The binder covers a largely helical, greasy surface of the nucleoid-associated protein JN11_02928 from Bacteroidota, made of a stretch near the N-terminus and a later helix that runs into a glycine-rich tail. The binder is a nanobody, and each chain is numbered sequentially. All structures and outcomes here are computed, and none is measured.

Target sequence: MFDKLMEAQQKAGEVKNRLDAITVTGTAEGGKITVTANGNKVVQSVTIEDAFFKDADKEELEELLAIAINKAMEQADNVSQSEMAAMTKEMFGGMGGLF

Starting nanobody: QVKLQQSGGGLVQPGGSLRLSCAASESISKFFVMGWYRQAPGNQRELVATILSDGEINYADSVKGRFTISRDNAKNTVYLQMNNLEPGDTAVYYCNLVELRSDFTVTEYWGQGTQVTVSS

Structure prediction before any mutation:
């Protein structure tokens, strides 16, 4: 048996902390709407260009916000998958993994 | 909770073959490590073989070339094909699956164990 589970849990916590510090963005309408989030899918800001806000109707704005949010969430998934794959190889790969 | 059901052990003569199975109650595609361990009486449990989620496979030196780990995602089952068995392979064999959950907790699951006995 081994303490590899405790080490894996510690490394998973480090991945979570790194993802908290990573910023991703999703945009719509050529960047007139920008959503920022971290790698753990916590939305940090939503910005809408003033001129666009004044000209957009409610339904258009709601649709474009959803697009920008979903793009930010997709980017968060991409970085999370990359970080988790790297952790898996570090912990359990033949080059670095010991059981 | 994930349940692991093992099968396929038994008594075999030296040079014989056995295939161990470990069926999971949930999809095995979510585990990042799937493996087989063994424990002979009076010894610590030792690693036999692992397969990672990306398909990378590792074996203990004592079983290389004789044992093959595999998986069938459709059946949620991990296998250990054991060929050219030796008396030193006599042990209880355990499957072990390790999950990294979306909340970043690491959880492992063990099968109930199956006896493999190699004797003339």
């Amino acid at each position: 048996m081994f303490d590899k589970l405790m080490e894996a849990q510690q490394k998973a916590g480090e991945v979570k902390n790194r993802l908290d510090a990573i910023t991703v963005t999703g945009t719509a309408e050529g960047g007139k709407i920008t959503v920022t989030a971290n790698g753990n899918k916590v939305v940090q800001s939503v910005t809408i260009e003033d001129a666009f806000f004044k000209d957009a109707d409610k339904e258009e704005l709601e649709e474009l916000l959803a697009i920008a949010i979903n793009k930010a969430m997709e980017q968060a998934d991409n970085v999370s998958q990359s970080e988790m794959a790297a952790m898996t190889k570090e912990m359990f790969g033949g080059m670095g993994g010991l059981f | 909770q994930v349940k692991l059901q093992q099968s396929g052990g038994g008594l075999v003569q030296p040079g014989g073959s056995l295939r161990l199975s470990c069926a999971a109650s949930e999809s095995i595609s979510k585990f990042f490590v799937m493996g087989w361990y063994r424990q002979a009486p009076g010894n610590q449990r030792e690693l036999v073989a692992t397969i990672l989620s990306d398909g990378e496979i590792n074996y203990a030196d004592s079983v290389k070339g004789r044992f093959t780990i595999s998986r069938d995602n459709a059946k949620n089952t991990v296998y250990l094909q054991m060929n050219n068995l030796e008396p030193g392979d006599t042990a209880v064999y355990y499957c072990n699956l390790v999950e990294l959950r979306s909340d970043f907790t690491v959880t492992e699951y063990w099968g109930q164990g199956t006896q493999v006995t190699v004797s003339s």

Initially, the binder's CDR3 lies along target residues Leu5 to Leu19 and reaches Met84. Binder Phe32, Val33 and Leu52 gather around target Phe92, while binder Asp54 and Glu56 form salt bridges with target Lys89. Each design mutates the baseline, the best nanobody so far.

With tyrosine in place of Thr50, phenylalanine in place of Leu52, serine in place of Asp54 and proline in place of Val106, predicted affinity is far lower. No reliable pose emerges, but serine cannot keep the salt bridge to target Lys89, and proline lacks the backbone NH that may bond to target Gln9.

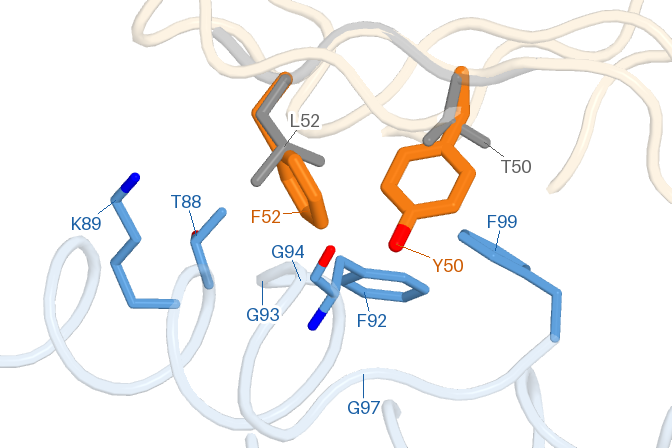
Binder Phe52 and Tyr50, overlaid on the baseline pose near target Lys89 and Phe92, with old side chains gray, new ones orange and target residues blue. Only one of the repeated predictions is pictured each time, with dashes for its possible hydrogen bonds; a bond that most other predictions lack is treated as absent in the text.

Phenylalanine in place of Leu52 and leucine in place of Asp54 score below the baseline. The binding mode becomes uncertain. Leucine forfeits the charge pairing with target Lys89, and the ring may fit poorly against target Phe92.

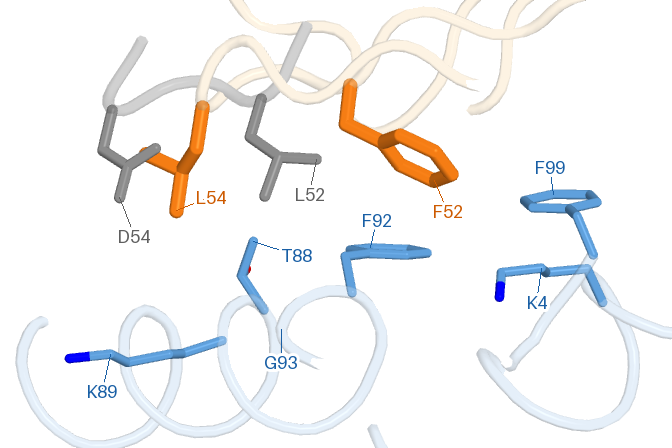
Phenylalanine and leucine at binder positions 52 and 54, near target Lys89 and Phe92.

The next design has tryptophan in place of Leu52, tyrosine in place of Phe104 and isoleucine in place of Thr107, and the modelled interface deteriorates. Tryptophan might crowd target Phe92, but without a trustworthy pose no mutation can be singled out.

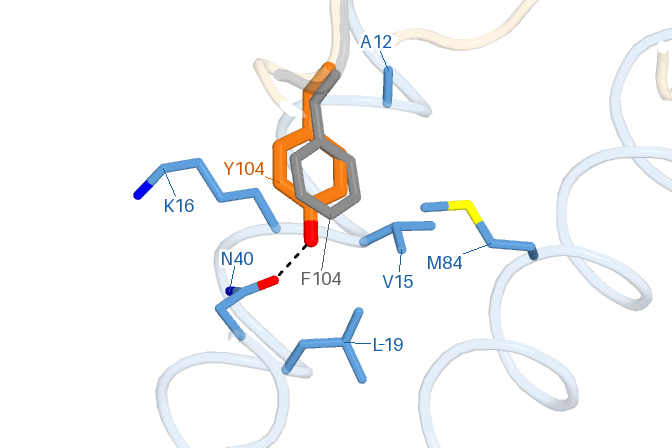
Tyrosine in place of binder Phe104, among target Val15, Lys16, Leu19 and Met84.

Methionine in place of Val33, with isoleucine in place of both Leu52 and Val106, is predicted to destabilize the complex. The original residues touch target Phe92 or the Leu5 to Gln9 patch. All the replacements are hydrophobic, yet the pose is unresolved, suggesting that shape matters too.

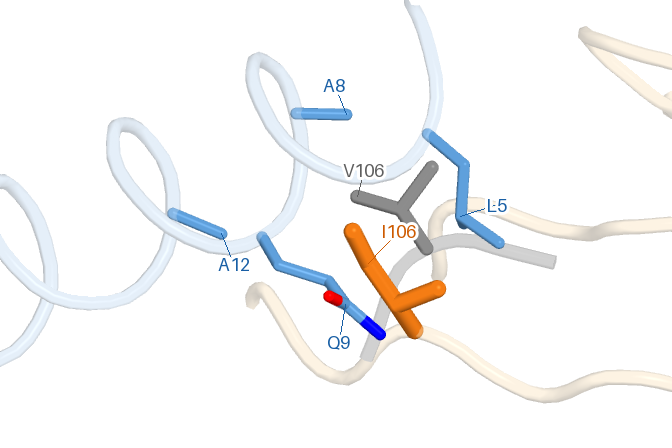
Isoleucine in place of binder Val106, beside target Leu5, Ala8 and Gln9.

Serine in place of Thr105 and leucine in place of Val106 give lower predicted affinity, with no dependable pose. Thr105 only grazes target Gln9, whereas Val106 sits against target Leu5, Ala8 and Gln9, so the larger leucine is the likelier cause.

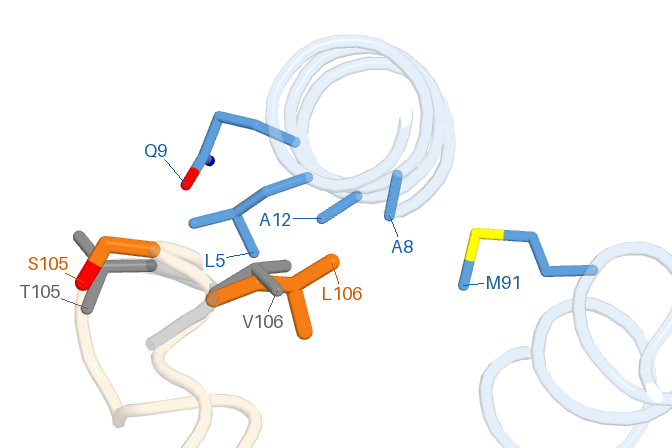
Leucine and serine at binder positions 106 and 105, near target Ala8 and Gln9.

A design with tyrosine in place of Phe32, isoleucine in place of Leu52 and glutamine in place of Glu108 scores below the baseline. Its placement is uncertain. The added hydroxyl may suit Phe32's site on target Met87, Thr88 and Phe92 poorly.

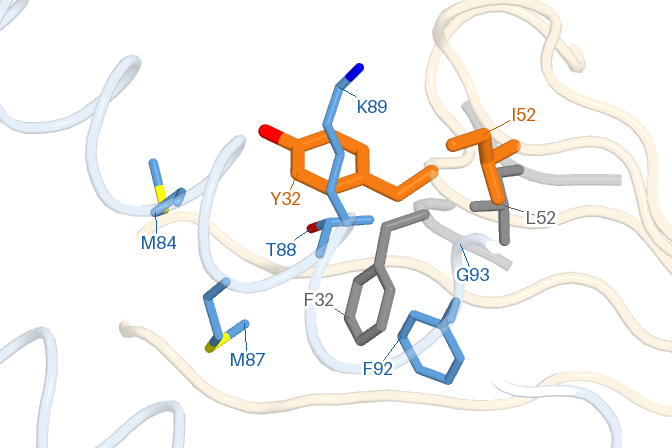
Isoleucine and tyrosine at binder positions 52 and 32, near target Met87 and Phe92.

With tyrosine in place of Phe104 and serine in place of Glu108, the modelled interface improves. Tyr104 gives up target Ala12, Val15 and Leu19 but keeps Lys16, Met84 and the backbone bond to Gln9, and adds a hydrogen bond to Asn40. Ser108 only brushes target Leu5, and binder Trp110 gains target Phe99, perhaps helped by the smaller, uncharged neighbour. Both mutations enter the baseline.

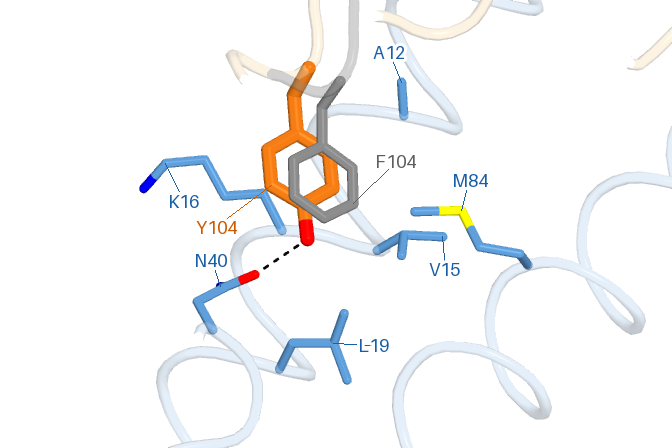
Tyrosine in place of binder Phe104, near target Lys16, Asn40 and Met84.

Aspartate in place of Glu56 and phenylalanine in place of Tyr104 are predicted to destabilize the complex. Asp56 forms a salt bridge with target Lys89, which Glu56 lacks in this baseline. Phe104 regains target Ala12 and Leu19 but loses the hydrogen bond to Asn40. That loss could contribute, though the contacts do not settle it.

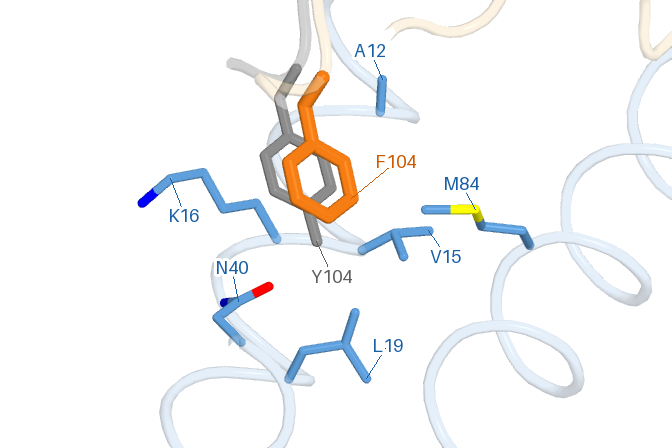
Phenylalanine in place of binder Tyr104, among target Ala12, Leu19 and Asn40.

Predicted affinity is much lower with threonine in place of Ser53, phenylalanine in place of Asn96 and arginine in place of Tyr104. No credible pose is found. The first two positions have little or no target contact, while arginine swaps a well-packed ring for a positive charge near target Lys16, a plausible mismatch.

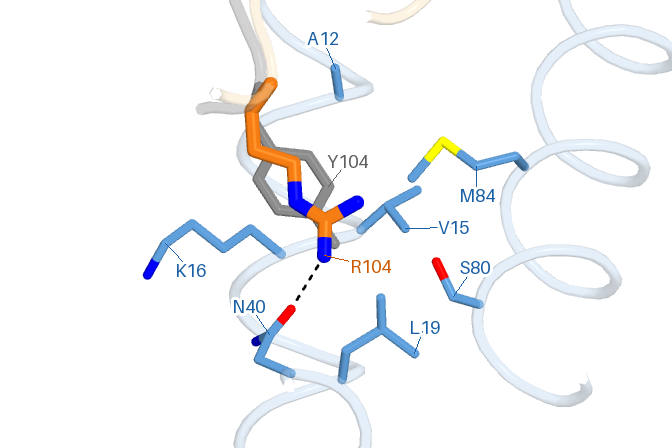
Arginine in place of binder Tyr104, near target Lys16, Leu19 and Met84.

Arginine in place of Leu52 and glutamine in place of Tyr59 score below the baseline. Arg52 keeps target Thr88 and Phe92 but also meets Lys89, where like charges may repel. Gln59 loses a faint touch on target Met95, and binder Phe32 leaves target Met87.

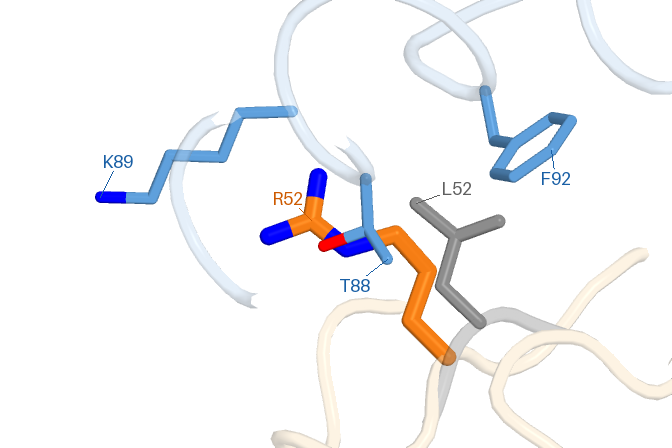
Arginine in place of binder Leu52, beside target Thr88, Lys89 and Phe92.

Arginine in place of Lys30, tyrosine in place of Phe31 and phenylalanine in place of Tyr104 give a far higher predicted affinity. Positions 30 and 31 previously had no steady contact; now Arg30 grazes target Gln81, and Tyr31 rests on target Met84, Ala85 and Thr88. Phe104 trades the hydrogen bond to target Asn40 for packing on Val15 and Leu19. The new CDR1 footing probably helps, although no mutation is isolated. All three are carried forward.

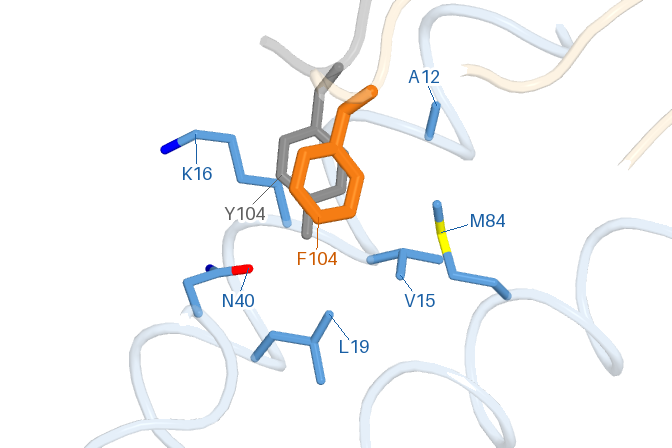
Phenylalanine in place of binder Tyr104, among target Val15, Leu19 and Asn40.

With lysine in place of Arg30, phenylalanine in place of Tyr31, tyrosine in place of Asn58 and glutamate in place of Ser108, the modelled interface deteriorates sharply. Positions 30 and 31 disengage, and binder Arg45 and Leu47 lose target Leu98 and Met95. Tyr58 adds target Gly93 and Glu108 reaches target Met1, apparently too little to compensate.

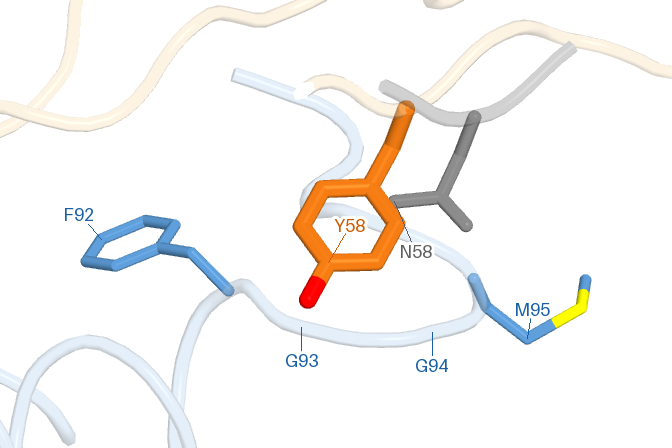
Tyrosine in place of binder Asn58, beside target Gly93, Gly94 and Met95.

Histidine in place of Arg30, glycine in place of Asn58, phenylalanine in place of Asn96 and leucine in place of Thr105 together score far below the baseline. The pose shifts, and binder Tyr31 leaves target Met84, Ala85 and Thr88. Glycine, lacking a side chain, gives up the packing on target Gly94, and neither His30 nor Phe96 finds a steady partner.

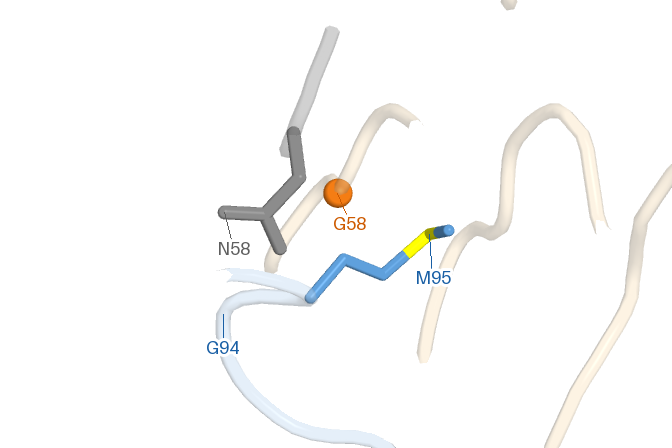
Glycine in place of binder Asn58, near target Gly94 and Met95.

Tyrosine in place of Gly35, phenylalanine in place of Tyr59, tyrosine in place of Phe104 and leucine in place of Thr105 are predicted to stabilize the complex. Where glycine made no steady contact, Tyr35 hydrogen-bonds to the backbone of target Phe92 and lies against Gly97 and Leu98. Binder Tyr37 gains a bond to the backbone of target Leu98, and Tyr104 restores the one to target Asn40. Phe59 and Leu105 remain peripheral, so the tyrosines are the likelier contributors. This becomes the baseline.

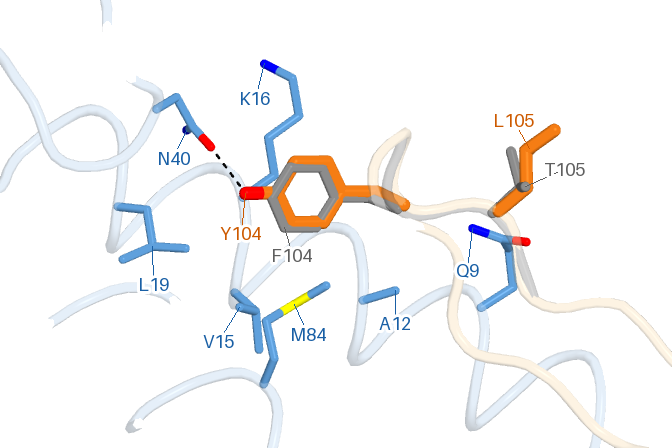
Tyrosine and leucine at binder positions 104 and 105, near target Gln9, Leu19 and Asn40.

Valine in place of Tyr31, with tyrosine in place of both Ser53 and Asn58, gives much lower predicted affinity. Val31 touches target Thr88 instead of Met84 and Ala85, and Tyr53 moves onto Ala85 and Thr88, seemingly a poor substitute for the lost ring. Tyr58 keeps the same partners, while binder Val106 loses target Leu5.

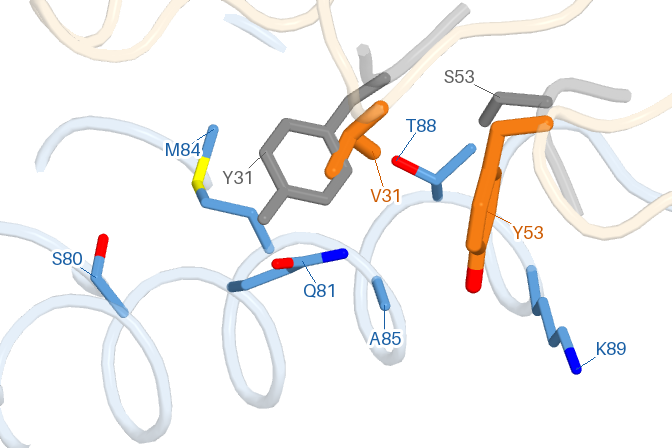
Valine and tyrosine at binder positions 31 and 53, near target Met84, Ala85 and Thr88.

The modelled interface deteriorates greatly with lysine in place of Ser53, asparagine in place of Asp54, arginine in place of Tyr104 and serine in place of Leu105. The pose is unreliable, but asparagine cannot form the salt bridge to target Lys89, and the added positive charges may be repelled by target Lys89 and Lys16.

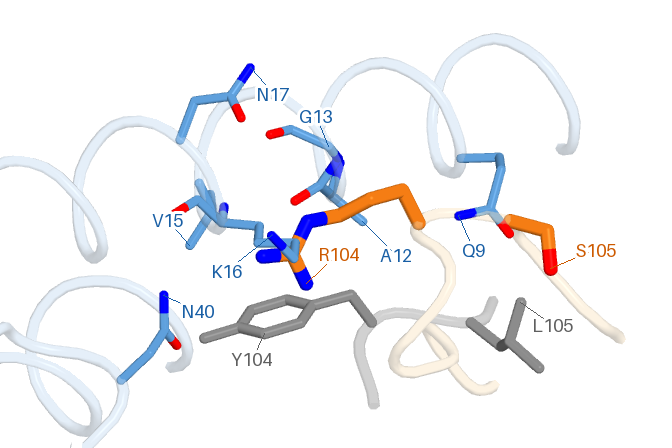
Binder Arg104 and Ser105, overlaid on the baseline pose near target Gln9 and Lys16.

Tryptophan in place of Tyr31, glutamine in place of Glu56, threonine in place of Leu100 and lysine in place of Tyr104 score far below the baseline. No convincing pose remains. The mutations disturb three residues that pack on target Met84 and remove a charge partner of target Lys89, so several causes are possible.

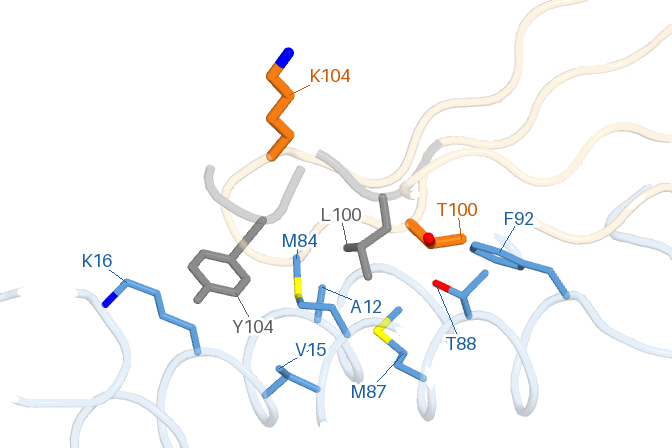
Binder Lys104 and Thr100, overlaid on the baseline pose near target Lys16, Met84 and Met87.

The best design overall carries Arg30, Tyr31, Tyr35, Phe59, Tyr104, Leu105 and Ser108. It scores far above the starting nanobody, and its interface is predicted with confidence.

Final nanobody: QVKLQQSGGGLVQPGGSLRLSCAASESISRYFVMYWYRQAPGNQRELVATILSDGEINFADSVKGRFTISRDNAKNTVYLQMNNLEPGDTAVYYCNLVELRSDYLVTSYWGQGTQVTVSS

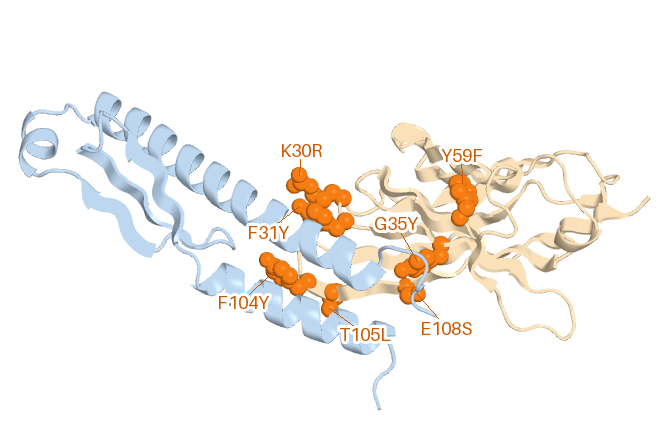
The final complex, with the target pale blue, the binder pale orange and the mutated side chains as orange spheres.

The predictions favor an aromatic ring at binder position 104, against target Lys16, Leu19 and Met84. Phenylalanine and tyrosine both appear in improved designs, with tyrosine adding a hydrogen bond to target Asn40. They also favor Tyr31 on target Met84 and Ala85, with Arg30 beside it, and Tyr35 and Tyr37 bonding to the backbone of the target's tail, where binder Trp110 covers Phe99.

Among the other binder positions, they favor medium-sized aliphatic side chains: Val33 and Leu52 on target Phe92, Leu100 on target Met84 and Met87, and Val106 on target Leu5 and Ala8, with a small serine at 108. Acidic Asp54 and Glu56 suit target Lys89, and Asn58 lies along target Gly94 and Met95. The predictions argue against a positive charge at 104, neutralizing either acid, and replacing Leu52, Asn58 or Val106, although each of these changes comes bundled with other mutations.